A tryptophan lies on one strand of the binding site, its broad indole ring surrounded by hydrophobic side chains and by the long, flexible arms of arginine, lysine and glutamine. It belongs to the target, a bacterial secretion system C-terminal sorting domain-containing protein, and the partner designed for it is a helical minibinder of 65 residues. All structures and outcomes described here are computed by a predictive model, and real binding may differ.

Target sequence: MSAPMSALFIRRITGTHGRSMYTLDLSVLTGVASPTRAAPVSFTLQQNYPNPFNPATAISYSVNREAFVQLMVFDVLGRKVATLVNERLPAGSYQALFNGEGLASGVYWYRLQAGDQSMQKKMVLVR

Starting binder sequence: SNNPNYMSEKELREFAKMMIDDLKELGKYKEARELEEAVERVKELPPEERRDALGQALKKFSKYL

The predicted pose of the binder on its target:
Amino acid sequence: MSAPMSALFIRRITGTHGRSMYTLDLSVLTGVASPTRAAPVSFTLQQNYPNPFNPATAISYSVNREAFVQLMVFDVLGRKVATLVNERLPAGSYQALFNGEGLASGVYWYRLQAGDQSMQKKMVLVR
Amino acid sequence: SNNPNYMSEKELREFAKMMIDDLKELGKYKEARELEEAVERVKELPPEERRDALGQALKKFSKYL
């Protein structure tokens, strides 16, 4: 992976093509020429956008430490209809795409889990 | 159970509170009250039946959103 100084703006983490979503997290101990600072990443789950959606939407989230991360979608009865993320991820900010093609219009729940942390929100599919 | 294919009763109760608030925000106070009553009646069921009952209540009232 890229070194922090000149490449501090790039942190590539994933088993897919070496492409990754980026987090800038600066801890510079020595007199580095151009350090940049990034806020600490927290554990968050954002409202999907667009919402309502037809048939696709984006779910942005962040994890505050390396963990096995699961992002799952459930129908209004609470039954799983999709797994969007099911892998170990480093601390960082991420985005998952969800395509609701083939699903009935209505309310869906999505849940982010990272270790023992969990958050959930709802979204509305309109077809 | 801790079956990853299903949300828990607790999670569904959280969603019920959210749906009740959404119905009120849309001015659908009758529907919000009816959902509140349906959620309360779930407590009268055996514990193993409550999750499914909550899901059915949420499904019934989701059409008003």

The tryptophan is W109. It shares the strands of the target with F74, V107, R111, Q120, K121 and K122, beside a loop running from V76 to K80. In the starting design, the binder's N-terminal loop lies along that target loop, with backbone hydrogen bonds from binder N5 and M7 to target K80 and G78. The binder's first helix crosses W109, R111 and the stretch from Q120 to K122, while its third helix meets V76, L77, V107 and W109. Every mutation below is made in the binder, and each round is compared with the baseline, the best design up to that point.

The first round makes F15T, in the first helix, and the variant outperforms the starting design in silico. The phenylalanine rests against target W109, Q120 and K121. Threonine keeps the contact with W109, gives up K121 and forms a hydrogen bond with Q120, which suggests that a small polar group suits this spot better than an aromatic ring. Nearby, binder E14 gains a salt bridge to target R111, although some contacts of binder N5, M7 and S62 are lost. F15T enters the baseline.

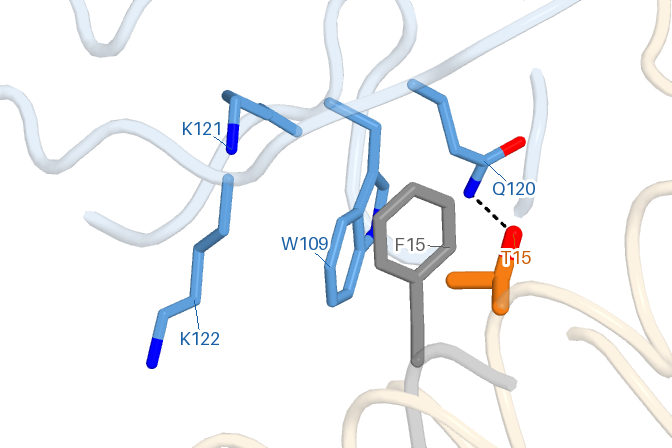
F15T near target W109, Q120, K121 and K122, with the old side chain in gray, the new one in orange and target residues in blue. Only one of the repeated predictions is pictured each time, with dashes for its possible hydrogen bonds; the description keeps to bonds found in a majority of the models.

T15I, at the same position, underperforms the baseline by a wide margin. Isoleucine is branched like threonine and still touches W109, but it has no hydroxyl, and the hydrogen bond to Q120 disappears. The salt bridge from binder E14 to R111 and the contact of binder M18 with W109 go too. Hydrophobic contact alone seems insufficient here, and threonine stays.

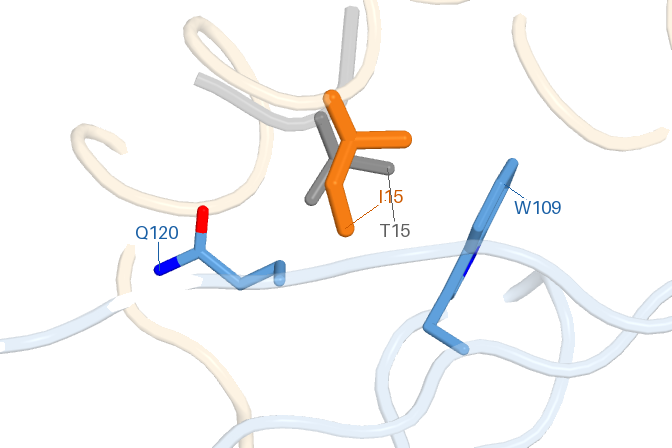
T15I beside target W109 and Q120.

The third round combines P4E+E11Q, which together outperform the baseline in silico. In the N-terminal loop, proline only grazes target K80, and glutamate brushes Q70, M72 and K80, bringing a negative charge near the lysine. In the first helix, glutamine continues to lie against target R111 but gives up the salt bridge that E11 made. The contacts offer no clear explanation, and neither mutation can take the credit alone. Both are carried forward.

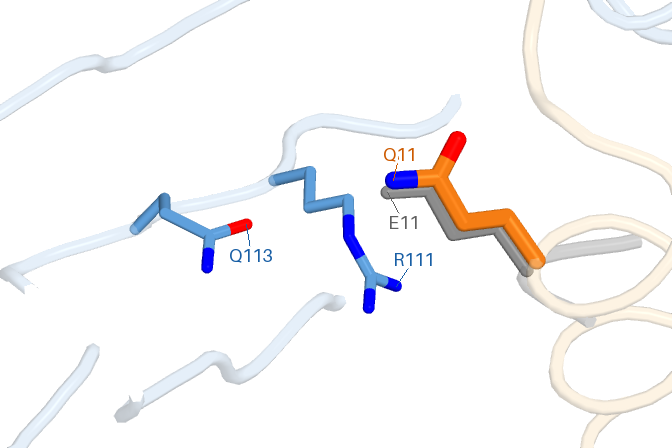
E11Q with target R111 and Q113.

With L65E, at the binder's C-terminus, the design underperforms severely. Leucine lies against target K122, whereas glutamate finds no stable partner, and the salt bridge between binder D22 and K122 is lost as well. An acid might seem a natural match for lysine, but much of a lysine side chain is hydrocarbon. Leucine probably covers that portion and helps hold it in place for D22, and it is retained.

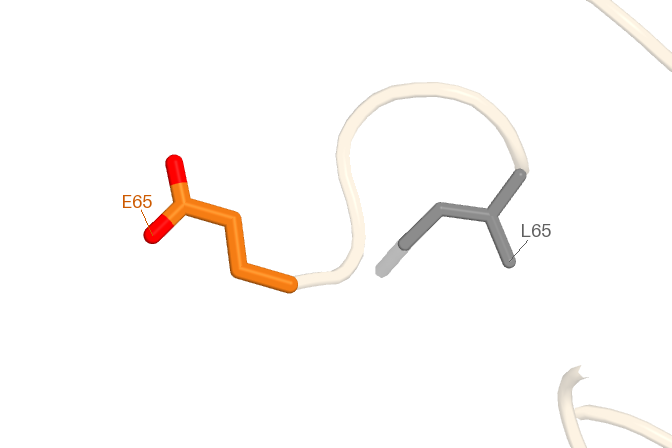
L65E, with the old binder laid onto the new pose and no target residue close enough to be drawn.

Q56N, in the third helix, performs on a par with the baseline. Both amides make only glancing contact with target L77, so shortening the side chain by one carbon changes little at the interface. The baseline keeps glutamine.

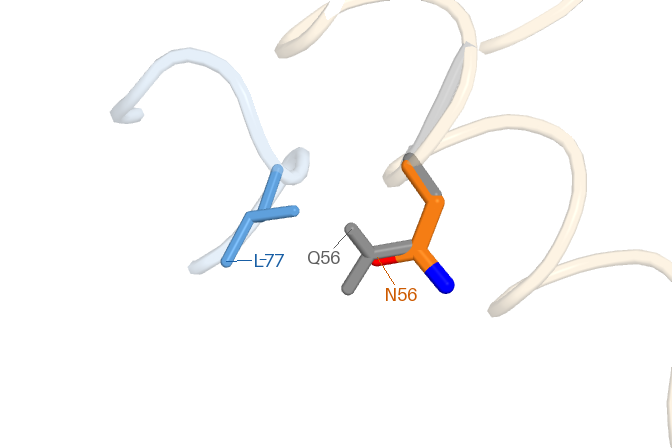
Q56N next to target L77.

The sixth round tries E14Q in the first helix and makes no appreciable difference. The salt bridge to target R111 becomes a neutral hydrogen bond with the same residue. A full charge thus appears dispensable here, perhaps because water competes for such ion pairs at a protein surface. E14 remains.

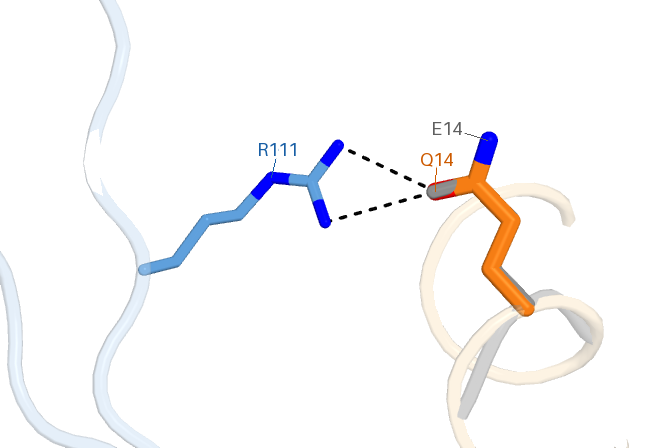
E14Q and target R111.

T15N yields a design that outperforms the baseline in silico. Like threonine, asparagine touches target W109 and hydrogen bonds to Q120, so the visible differences lie elsewhere. Binder Q11 gains a backbone hydrogen bond to Q120, binder L58 comes against W109, and the salt bridge from E14 to R111 is lost. The amide, whose polar atoms reach farther than threonine's hydroxyl, may let both helices settle more favorably around the tryptophan. The baseline now carries P4E, E11Q and N15.

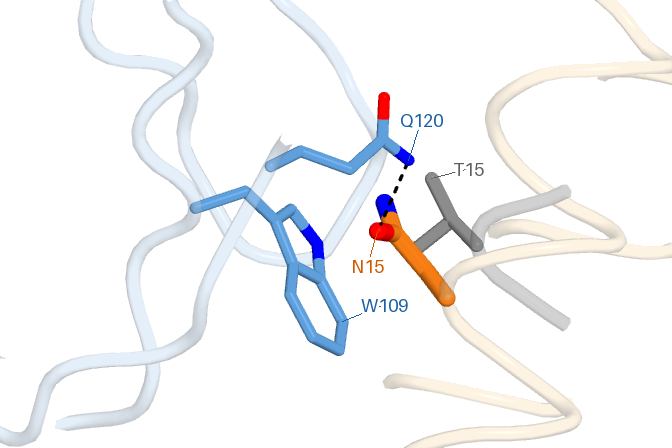
T15N alongside target W109 and Q120.

G55A, in the third helix, leaves performance essentially unchanged. Glycine sits at the fringe of target V76 and L77, and the added methyl group makes firmer contact with L77. Binder R51 also gains hydrogen bonds to the backbone of target L77 and G78. These additions bring no predicted advantage, and the mutation is not adopted.

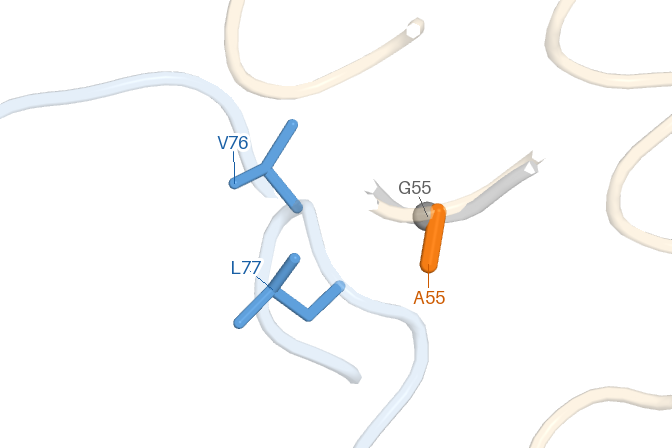
G55A near target V76 and L77.

In the ninth round, S62N underperforms the baseline. Serine in the third helix sits against target V107. Asparagine preserves that contact and adds a hydrogen bond to the V107 backbone, while binder M19 also reaches V107. However, binder L58 loses W109 and binder L65 loses K122. The larger side chain plausibly shifts the helix, trading useful packing for a local bond, so serine is kept.

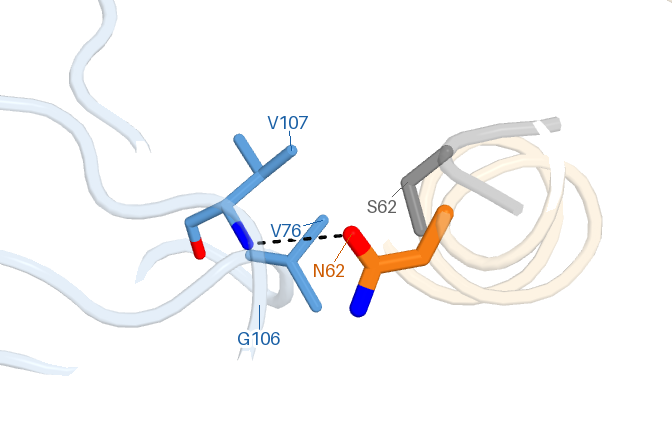
S62N with target V76, G106 and V107.

L58F, one turn earlier in that helix, also underperforms in silico. Leucine and phenylalanine both lie against target W109, and the contacts do not explain the decline. A rigid, larger ring may simply fit less well beside the indole than leucine does. L58 stays.

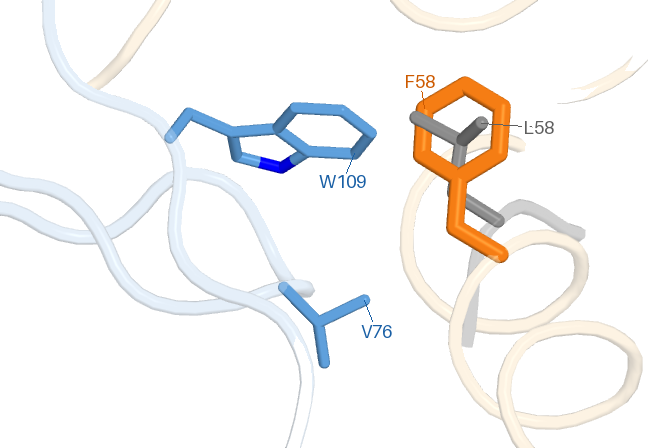
L58F beside target V76 and W109.

Q11E restores the original residue at position 11, and the result is level with the baseline. Glutamate replaces glutamine's packing against target R111 with a salt bridge, keeps the backbone hydrogen bond to Q120 and also leans on that residue. This indifference hints that P4E mattered more in the third round, although position 15 has changed since then and the inference is uncertain. Glutamine is retained.

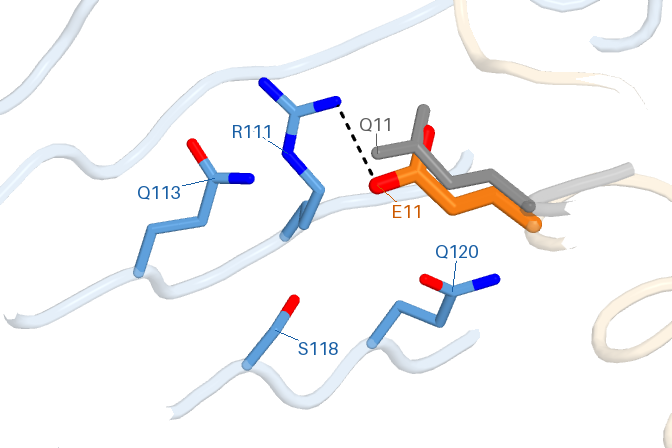
Q11E among target R111, Q113, S118 and Q120.

The twelfth round makes N5Q in the N-terminal loop, which neither outperforms nor underperforms the baseline. The hydrogen bond to target K80 joins backbone to backbone, so it survives the longer side chain. N5 is left in place.

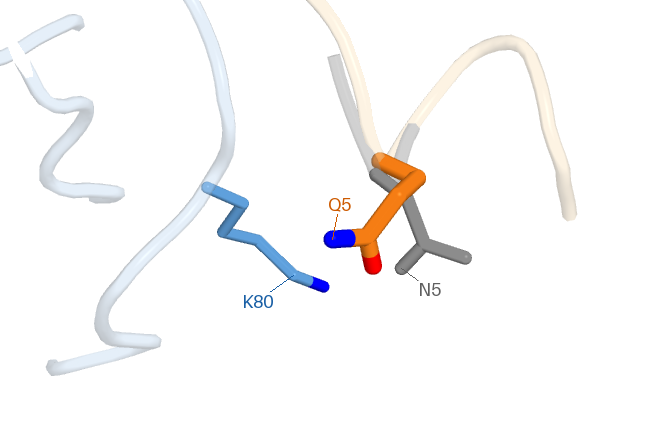
N5Q next to target K80.

K59M, in the third helix, comes out about even. Methionine lies across target V76 and L77 just as lysine does. The hydrophobic patch presumably uses the hydrocarbon stem of lysine, which methionine can imitate, and has little need of the charge. Lysine stays in the baseline.

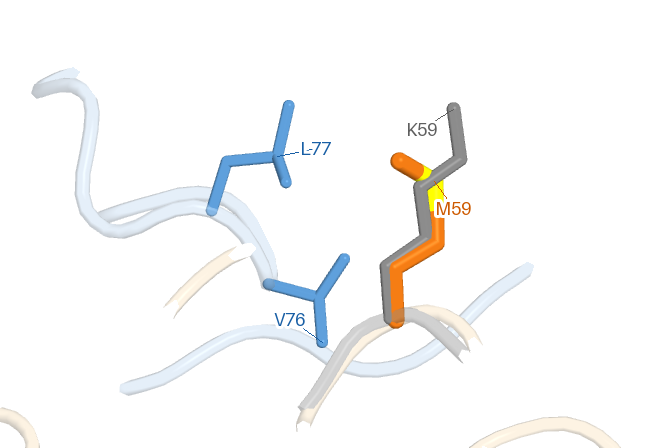
K59M with target V76 and L77.

The pair N15D+Q56Y underperforms heavily in silico. Aspartate keeps asparagine's contact with target W109 and its hydrogen bond to Q120, and adds a hydrogen bond to W109. Tyrosine rests on target L77, which glutamine scarcely reached. Binder E14 regains its salt bridge to R111, but the backbone bond from Q11 to Q120 and the packing of L58 against W109, both gained with N15, vanish. Partly burying a charge beside the indole could be costly, though the tyrosine may equally be responsible. Neither mutation is kept.

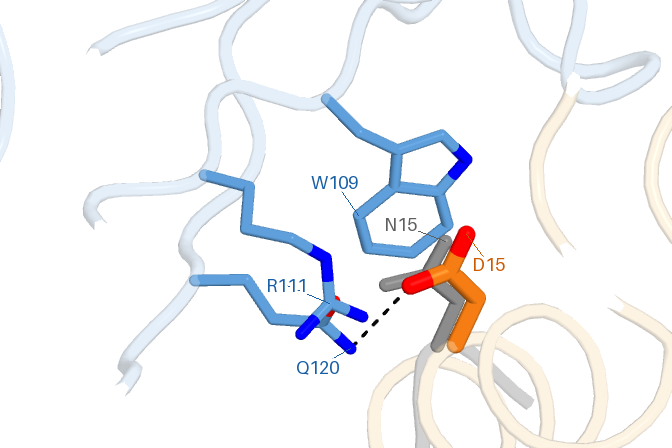
N15D near target W109, R111 and Q120.

N5E+L58F, in the fifteenth round, underperforms the baseline. Glutamate keeps the backbone hydrogen bond to target K80 and adds a salt bridge to it, while phenylalanine again takes leucine's place against W109. Since L58F alone gives a similar decline, it is the likelier cause, and the new ion pair does not make up for it. Both are discarded.

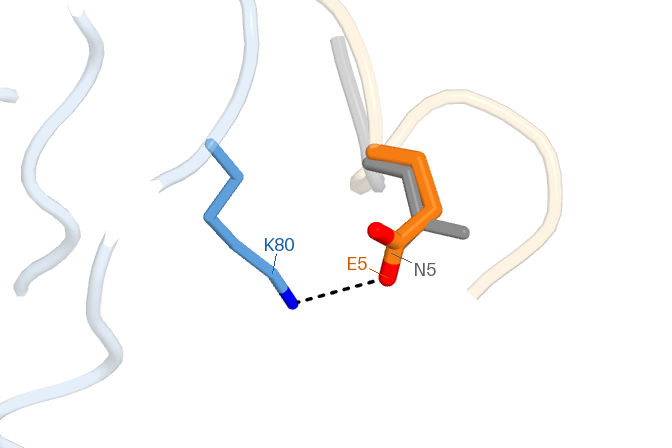
N5E and target K80.

Q11M performs much like the baseline. Methionine lies along target R111 as glutamine does, and the backbone hydrogen bond to Q120 persists. An amide, an acid and a hydrophobic chain all serve here, which suggests that reach matters more than polarity. Q11 remains.

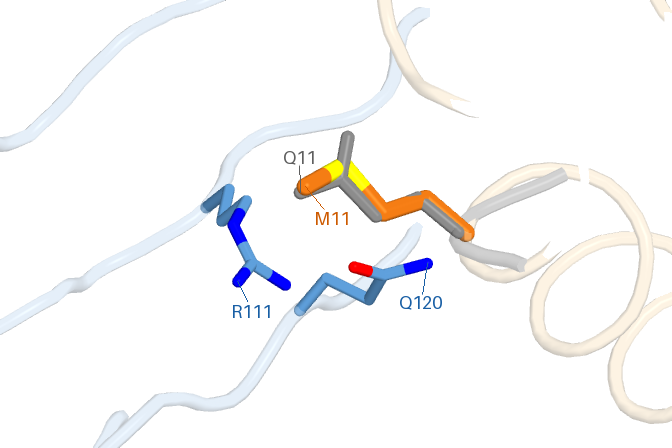
Q11M beside target R111 and Q120.

Combining Q11E+G55A gives another design on a par with the baseline. Each mutation reproduces its earlier contacts: glutamate pairs with target R111, alanine meets target L77, and binder R51 bonds to the backbone of L77 and G78. Changes that are neutral separately remain neutral together, and the baseline stands.

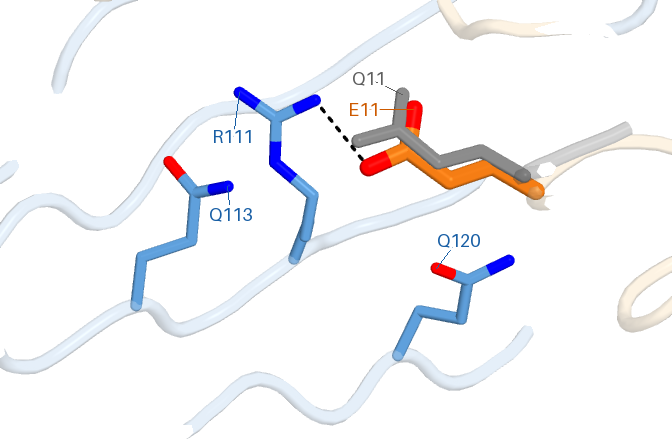
Q11E with target R111, Q113 and Q120.

N15P underperforms in silico. Proline touches target W109 and Q120 but loses asparagine's hydrogen bond to Q120. Although binder Q56 moves against L77, binder M18 loses Q120, L58 loses W109 and L65 loses K122. Proline also lacks the backbone NH that a helix relies on, so distortion may compound the missing bond. Asparagine is kept.

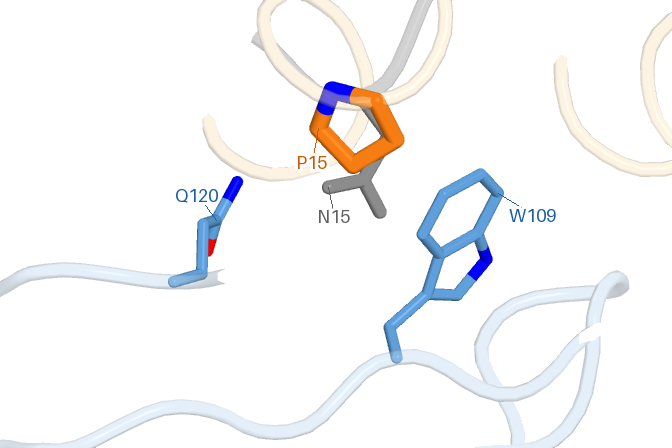
N15P alongside target W109 and Q120.

The best design overall is therefore the one from the seventh round, which differs from the start by P4E+E11Q+F15N. It far outperforms the starting design in silico, and its interface is predicted with confidence. In this model, binder E4 forms a salt bridge with target K80.

Final binder sequence: SNNENYMSEKQLRENAKMMIDDLKELGKYKEARELEEAVERVKELPPEERRDALGQALKKFSKYL

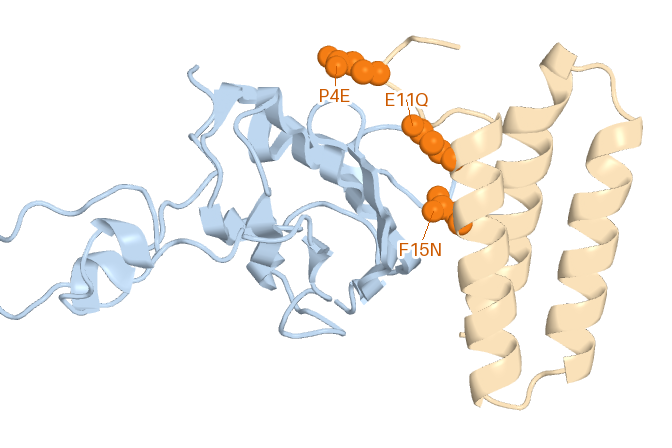
The whole final complex, with the target in pale blue, the binder in pale orange and the side chains that differ from the start as orange spheres.

Taken together, the predictions favor a binder that surrounds target W109 with flexible hydrophobic side chains, here M7, M18, M19 and L58, and places a small, neutral, polar residue at position 15 to touch the ring while hydrogen bonding to Q120. Asparagine does this best, followed by threonine. The third helix is best served by leucine at 58, a small residue at 62 against target V107, and a long side chain at 59 across V76 and L77. Leucine at 65 covers target K122 while binder D22 pairs with its charge. The N-terminal loop holds target G78 and K80 through its backbone, and an acid at position 4 may help. The roles of M7, M18, M19 and D22 rest on modelled contacts alone, since none is mutated.

The predictions disfavor phenylalanine, isoleucine and proline at 15, phenylalanine at 58, asparagine at 62 and glutamate at 65, and they cast doubt on aspartate at 15 and tyrosine at 56, which are tested only together. Positions 5, 11, 14 and 55 tolerate the single substitutions tried. Extra salt bridges and hydrogen bonds at the margins bring little predicted benefit, and the favored designs are those that preserve the fit around W109 and K122.